# Reading a minibinder's interface with a salmonid S100-B-like protein

The target is Protein S100-B-like isoform X2 from Salmoninae, possibly a single domain of it: MTDLESSLATIMEVFHRYAEKEGDKHKLKKSELKDLINEELPALTGQVKDQATMDSLMESLDTDGDSELDFQEFMTFVTMKSCDVYP

The starting design is a 92-residue helical minibinder: SSKILMKRIRRLIDEIEKQFKEIKKLVKKVVDGDIDKDKRRFFRDFVGAQIDVHEIQIPKLKNMPKSKERNDLIKRSKKLIKKFKKLKKKLN

Predicted starting complex, target first:
């Protein structure tokens, strides 16, 4: 298993674990995304505590307006944010 | 500033170009192998995300002052989009 393959498997597993807590196991609700970011990606985003920041983030990522993120939308966010954060 | 944003976009494009050969190998494994339906969907969505990232960045680059580097990054982004769309079709 390559480093890239291992990394992708880990990201998929983390996404699934948070998405399956409630509702559609293939999509993240706003609350699940907040938990995932704060618990698993603190270096990427810092802690997200205020509701207005979460509302803005979710609105910018949610392309179909259902207030949930699929894996593609989540990966787009992670990829873009990693560009901003990591040297 | 536009210089900081351009530098960040350049590094993202550099990294994705560097990883493209391995990404292509992973897609081939998924297409040829006994990967279950859920894992195939996640790989398809991962490839789709790469397309989305570059489609989002092109307008940002076009809003910058014209320069050789800006034009190069737009060209490279469009090339990556074409490459990833081809890969995504294999995962349908």
């Amino acid at each position: 298993m390559t480093d890239l393959e291992s990394s992708l498997a880990t990201i998929m597993e983390v996404f699934h674990r948070y998405a399956e807590k409630e509702g559609d196991k293939h999509k993240l609700k706003k609350s699940e995304l907040k938990d995932l970011i704060n618990e698993e990606l603190p270096a990427l985003t810092g802690q997200v505590k205020d509701q207005a920041t979460m509302d803005s983030l979710m609105e910018s990522l949610d392309t179909d307006g259902d207030s949930e993120l699929d894996f593609q939308e989540f990966m787009t966010f992670v990829t873009m944010k990693s560009c901003d954060v990591y040297p | 500033s536009s210089k900081i944003l351009m530098k960040r976009i350049r590094r993202l494009i550099d990294e994705i170009e560097k990883q493209f050969k391995e990404i292509k190998k992973l897609v081939k494994k998924v297409v040829d192998g006994d990967i279950d339906k859920d894992k195939r969907r996640f790989f398809r969505d991962f490839v789709g995300a790469q397309i989305d990232v570059h489609e989002i960045q092109i307008p940002k680059l076009k809003n910058m002052p014209k320069s050789k580097e800006r034009n190069d990054l737009i060209k490279r982004s469009k090339k990556l989009i074409k490459k990833f769309k081809k890969l995504k079709k294999k995962l349908n």

The site spans two helical stretches of the target, one carrying L4, E5, L8, M12, F15 and H16, the other F71, Q72, M75, T76, T79, M80, C83 and D84. Loops add T2, K25, H26, D70 and P87. The binder meets this surface with its first and second helices.

All structures and outcomes here are computer predictions, and none comes from an experiment. Each round changes the current lead, initially the starting design, and is compared with it. Changed residues always belong to the binder, and the residues they touch to the target.

## Round 1: R8L

R8, in the first helix, lies against the target's D84. What does leucine do here?

Result: R8L is a poorer predicted binder and is dropped. Leucine touches C83 instead, and the design probably misses a positive charge beside the acidic D84.

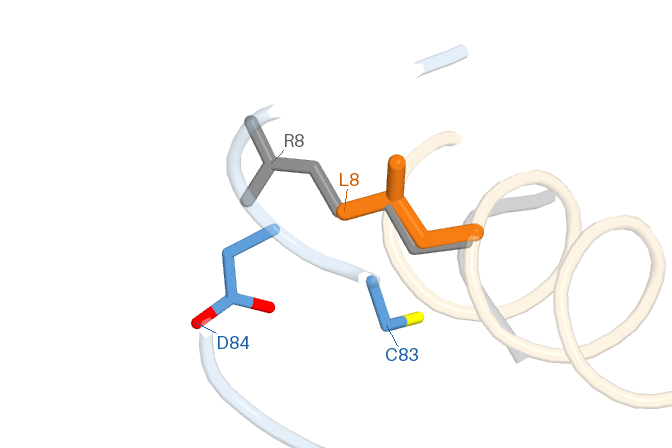
R8L near target C83 and D84, with the old side chain gray, the new one orange and target residues blue. In every panel, a dashed line is a polar contact in that particular model; the text counts only contacts that most of the models share.

## Round 2: D45Q

D45, in the second helix, rests on the target's F71 and Q72. How does a longer, neutral side chain fare?

Result: A predicted gain makes D45Q the current lead. Glutamine keeps the same partners, while binder R8 forms a salt bridge with target D84. Removing a negative charge near the target's F71 ring and acidic D70 may help.

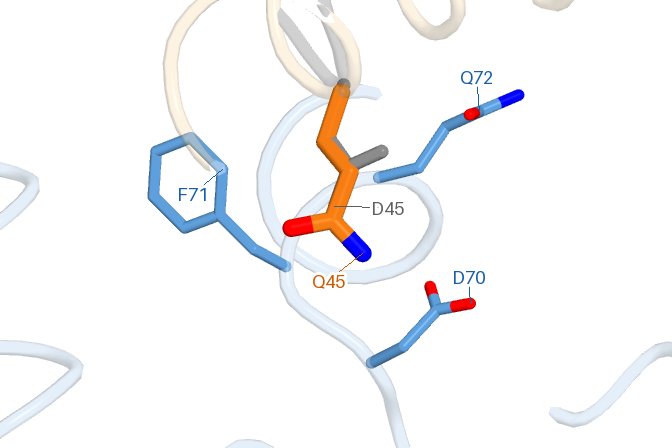
D45Q beside target D70, F71 and Q72.

## Round 3: E22D/Q45D/G48S

In the first helix, E22 hydrogen-bonds to target T2 and touches L4. Q45 lies on F71 and Q72, and the backbone of G48 hydrogen-bonds to Q72. What follows when all three change?

Result: The predicted loss is large, and the lead stands. The shorter D22 only grazes L4, S48 touches Q72 without the hydrogen bond, and D45 undoes the previous gain. Any of these could contribute.

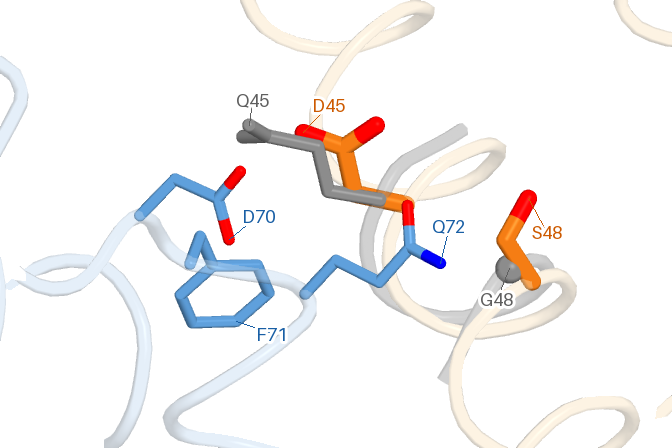
Q45D/G48S beside target D70, F71 and Q72.

## Round 4: A49H

A49 sits in the second helix against target Q72, M75 and T76. What happens with a ring in its place?

Result: This is a far poorer predicted binder and is discarded. The model cannot place it reliably on the target, likely because histidine needs more room than this close approach allows.

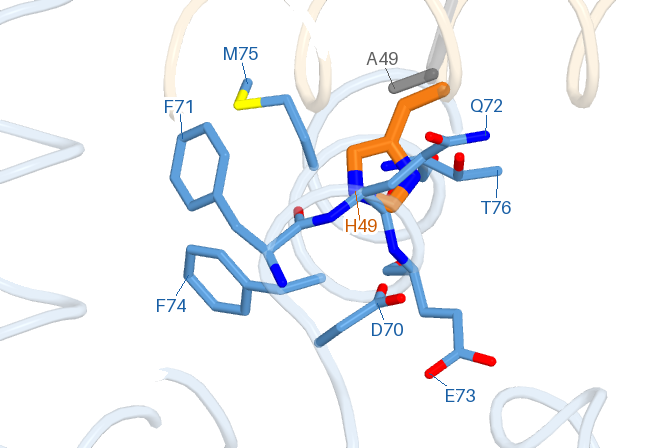
A49H laid onto the earlier design's pose, near target Q72, M75 and T76.

## Round 5: R8F/E22Q/D52S

R8 pairs with target D84, E22 hydrogen-bonds to T2, and D52, in the second helix, hydrogen-bonds to Q72. How does the design fare with all three charges removed?

Result: A large predicted loss leaves the lead in place. Q22 and S52 keep the hydrogen bonds, but F8 touches D84 without a salt bridge. That echoes round 1, though the three changes cannot be separated.

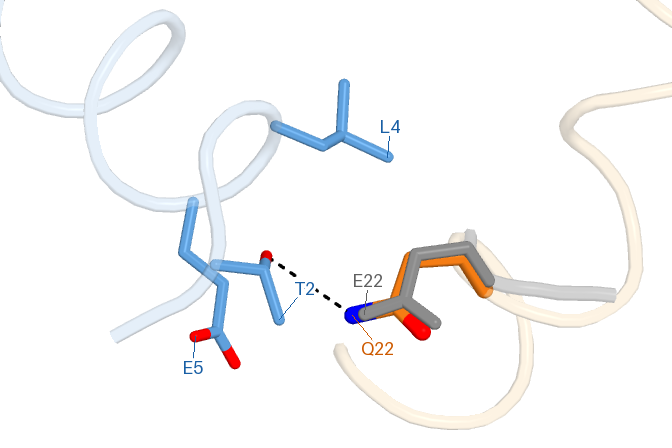
E22Q near target T2, L4 and E5.

## Round 6: E22K/G48V/A49Q

E22 contacts target T2 and L4, while G48 and A49 both meet Q72. What comes of reversing the first residue's charge and enlarging the other two?

Result: The variant is a much poorer predicted binder and is set aside. No dependable binding arrangement emerges. Crowding at 48 and 49 is plausible, but the charge reversal may also matter.

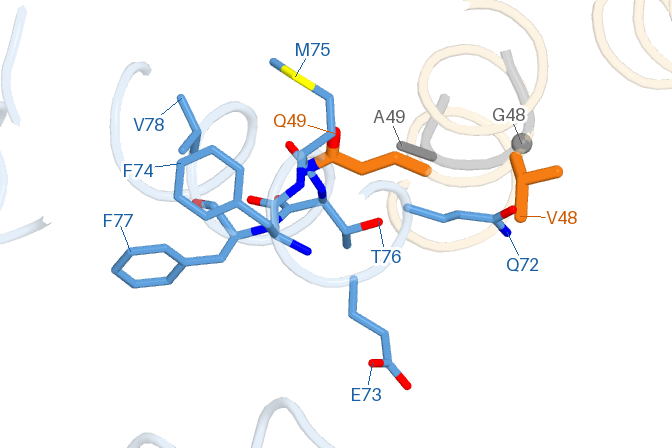
G48V/A49Q laid onto the earlier design's pose, near target Q72, M75 and T76.

## Round 7: L26F/F42I/Q57M

L26, in the first helix, touches target L4 and E5. In the second, F42 nestles among M12, F15, H16 and F71, and Q57 brushes M80. What does this set of hydrophobic replacements do?

Result: It brings a predicted loss and is not kept. F26 shifts to T2 and L4, M57 reaches V85, and I42 retains only M12. The binder also loses the R8 salt bridge and the E22 hydrogen bond. Giving up the ring at 42 is a likely contributor, though it is not tested alone.

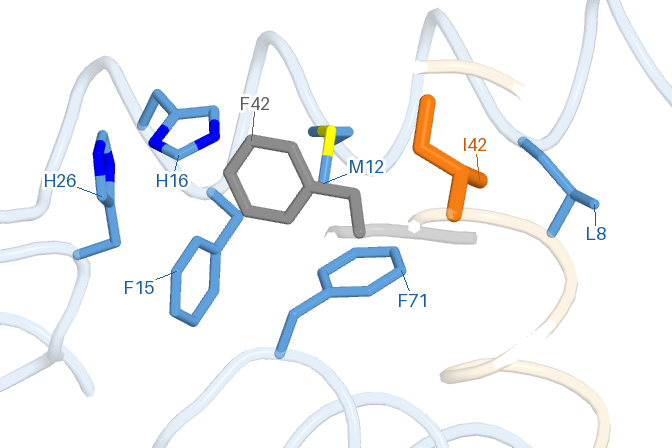
F42I among target M12, F15, H16 and F71.

## Round 8: R11K

R11, in the first helix, leans on the target's P87. Does it matter which basic residue sits here?

Result: Predicted binding is about the same, so the lead stays. Lysine only skims Y86 and P87, suggesting that this edge contact contributes little.

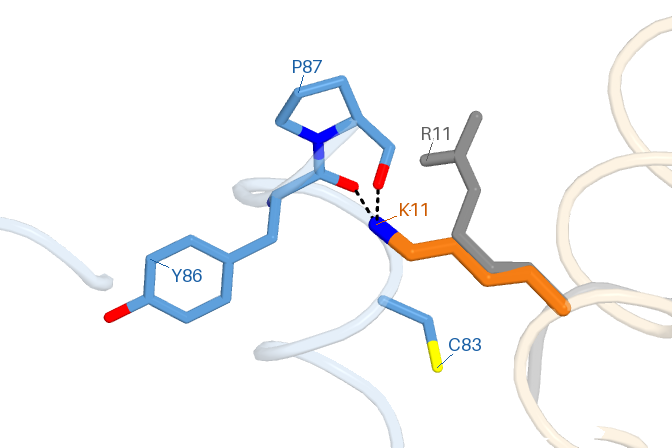
R11K near target C83, Y86 and P87.

## Round 9: A49M

A49 lies against target Q72, M75 and T76. How does a flexible, hydrophobic side chain compare?

Result: A49M is a far poorer predicted binder, and alanine stays. Methionine touches M75 and T76 but not Q72. Binder F46 loses M75, and R8 trades its salt bridge for a hydrogen bond to the C83 backbone. The extra bulk seems to disturb how the binder sits.

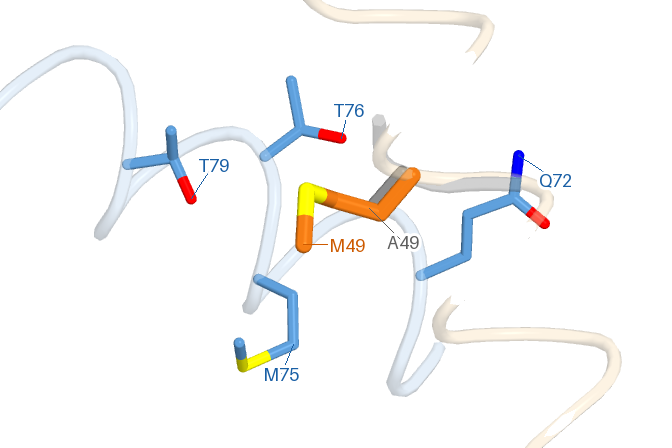
A49M against target Q72, M75, T76 and T79.

## Round 10: Q19E

Q19, in the first helix, makes only glancing contact with target L4. What does a negative charge do here?

Result: The prediction is essentially unchanged, as is the lead. Glutamate stays just as marginal, probably too far from the interface for its charge to count.

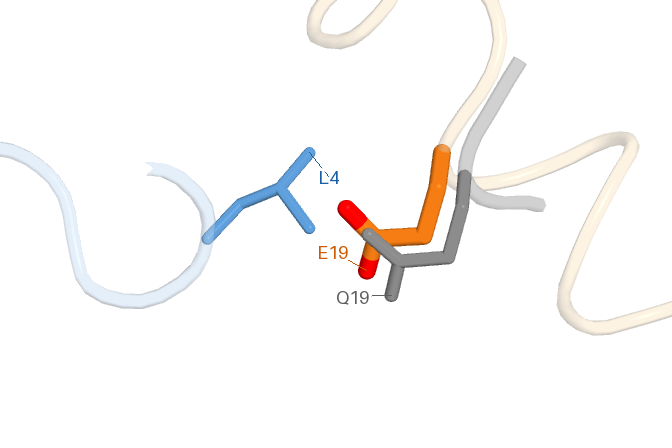
Q19E near target L4.

## Round 11: F42Y

F42 sits among target M12, F15, H16 and F71. What is the effect of adding a hydroxyl to its ring?

Result: F42Y is a better predicted binder and becomes the current lead. Tyrosine keeps those partners, reaches H26 and hydrogen-bonds to H16. Binder D38 also gains a hydrogen bond to target H26, and Q57 replaces I56 against M80. Tyrosine appears to suit a hydrophobic hollow with a polar rim.

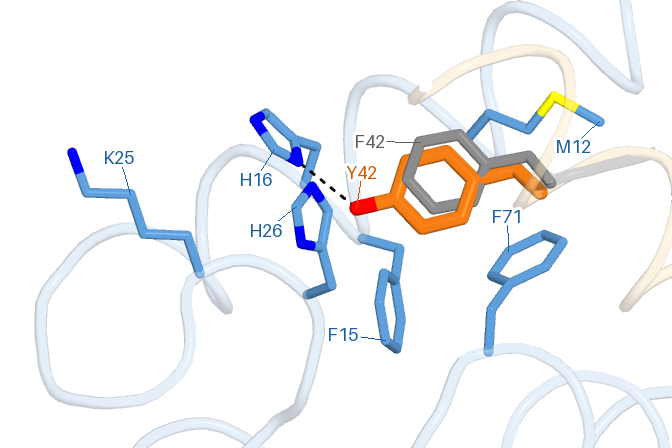
F42Y among target M12, F15, H16, H26 and F71.

## Round 12: K29R/A49S/K88H

K29, in the first helix, forms a salt bridge with target E5. A49 touches Q72 and M75, and K88, in the third helix, grazes Q72. Where do these three changes take the design?

Result: With no clear predicted gain or loss, the lead holds. R29 preserves the salt bridge, S49 adds T76, and H88 has no stable partner. Binder E22 no longer packs against T2 and L4. The changes may each be mild, or may offset one another.

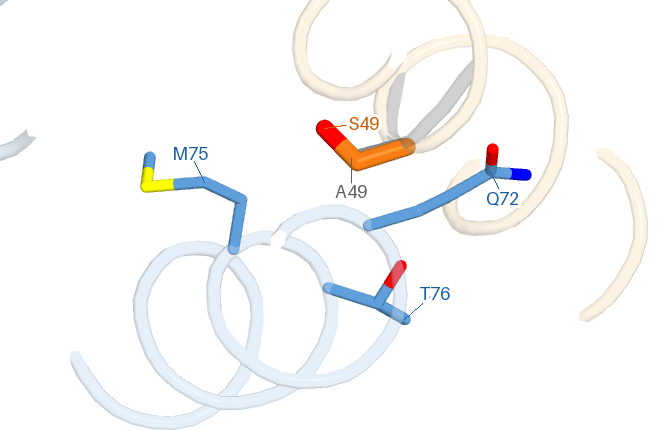
A49S against target Q72, M75 and T76.

## Round 13: I56L

I56, in the second helix, now only brushes target T76 and M80. What does its isomer do?

Result: I56L is level with the lead as a predicted binder and is not adopted. Leucine lightly touches T76, so branching probably matters little at this fringe.

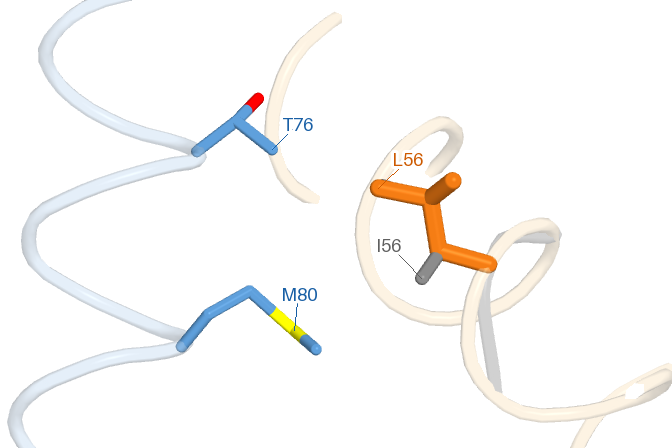
I56L near target T76 and M80.

## Round 14: A49S

A49 rests on target Q72 and M75. What does serine do on its own?

Result: Predicted binding holds steady, and the lead keeps alanine. Serine again adds T76, while binder Q50 gains a hydrogen bond to target T79, with no net benefit. Unlike histidine or methionine, serine is apparently small enough to fit.

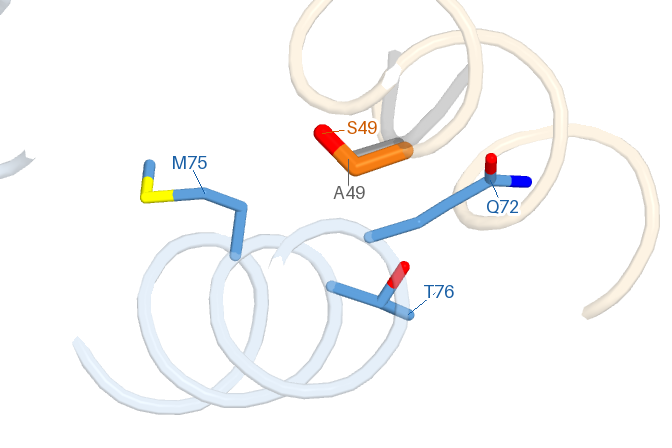
A49S on its own, beside target Q72, M75 and T76.

## Round 15: L26I/F43H/F46W

L26 touches target L4 and E5. In the second helix, F43 contacts M12, and F46 contacts L8 and M75. What happens when all three are reshaped?

Result: A predicted gain makes this the current lead. I26 adds L8, H43 keeps M12, and W46 holds L8 but gives up M75. Packing around L8 may improve, even as binder E22 comes close to the similarly charged target E5. No single change can be credited.

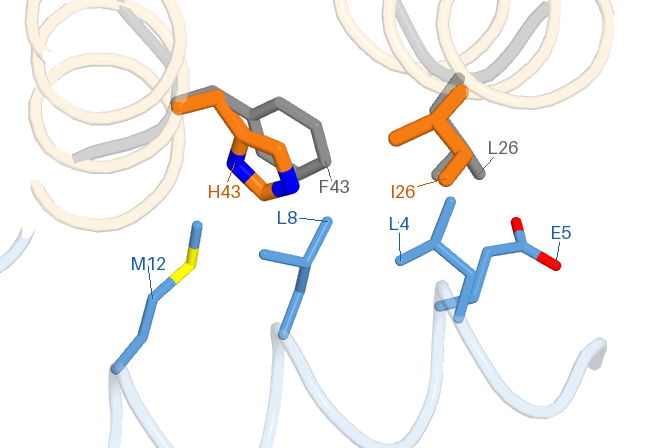
L26I/F43H near target L4, E5, L8 and M12.

## Round 16: R11W

R11 still leans on target P87. How does a large aromatic residue fare at this edge?

Result: It makes little predicted difference and is not carried forward. Tryptophan lies on C83 and Y86 instead. As with lysine, the position seems tolerant.

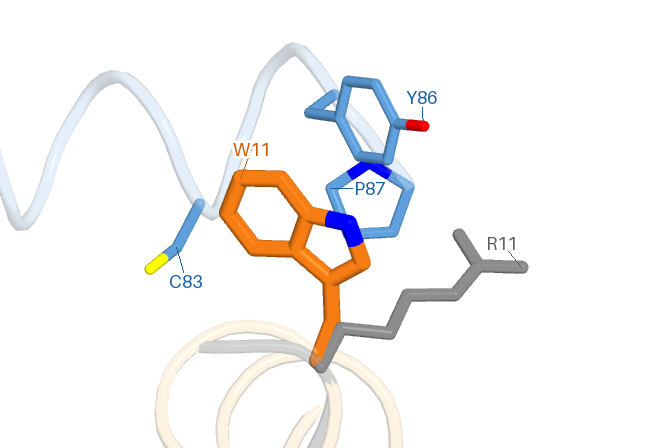
R11W near target C83, Y86 and P87.

## Round 17: R11Q/D38N/A49P

R11 touches target P87, D38 in the second helix hydrogen-bonds to H26, and A49 meets Q72, M75 and T76. What do two amides and a proline do?

Result: The predicted loss is large, and the lead remains. The model finds no trustworthy placement for the binder. Proline, which disrupts helical backbone hydrogen bonding, is the natural suspect, but the other changes may contribute.

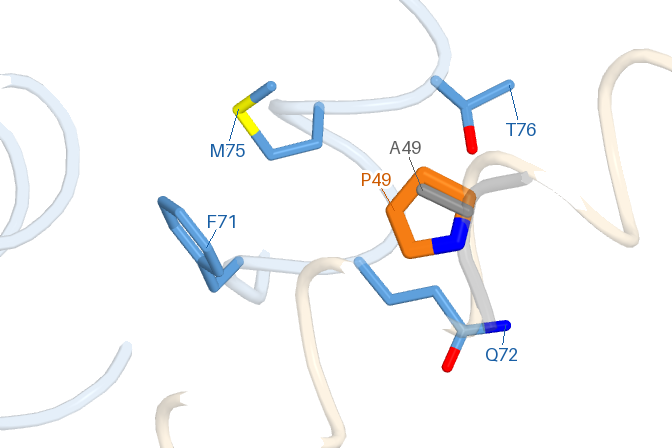
A49P laid onto the earlier design's pose, near target F71, Q72, M75 and T76.

## The final design

The best design is the lead from round 15: SSKILMKRIRRLIDEIEKQFKEIKKIVKKVVDGDIDKDKRRYHRQWVGAQIDVHEIQIPKLKNMPKSKERNDLIKRSKKLIKKFKKLKKKLN

It carries L26I/F42Y/F43H/D45Q/F46W and is a far better predicted binder than the start, with a confidently modelled interface.

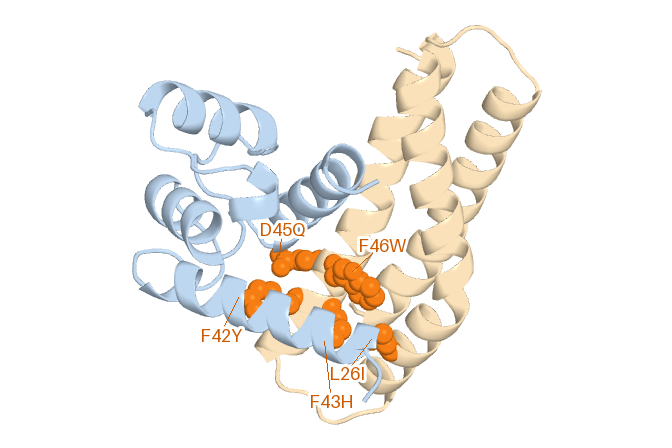
The final complex, with the target pale blue, the binder pale orange and side chains that differ from the start as orange spheres.

## What this target wants

The predictions favor a binder whose second helix lies close against the target. At binder position 42 they prefer tyrosine, which packs among target M12, F15 and F71 and hydrogen-bonds to H16. At 45, neutral glutamine is preferred to aspartate. Position 49 needs a small residue, alanine or serine. Histidine and methionine each bring large predicted losses there, as do combinations containing glutamine or proline.

The favored design also covers target L8 and M12 with binder I26, W46 and H43, a set supported only as a group. Binder G48 and D52 hydrogen-bond to target Q72, and V53 packs against T76, T79 and M80. G48, D52 and E22 are changed only in losing combinations, so keeping them is prudent, though their individual worth is unknown.

Along the first helix, the predictions favor keeping arginine at 8, opposite target D84, over a hydrophobic replacement. Lysine or arginine at 29 pairs with target E5. Binder positions 11, 19 and 56 tolerate the replacements tried alone, with no predicted gain.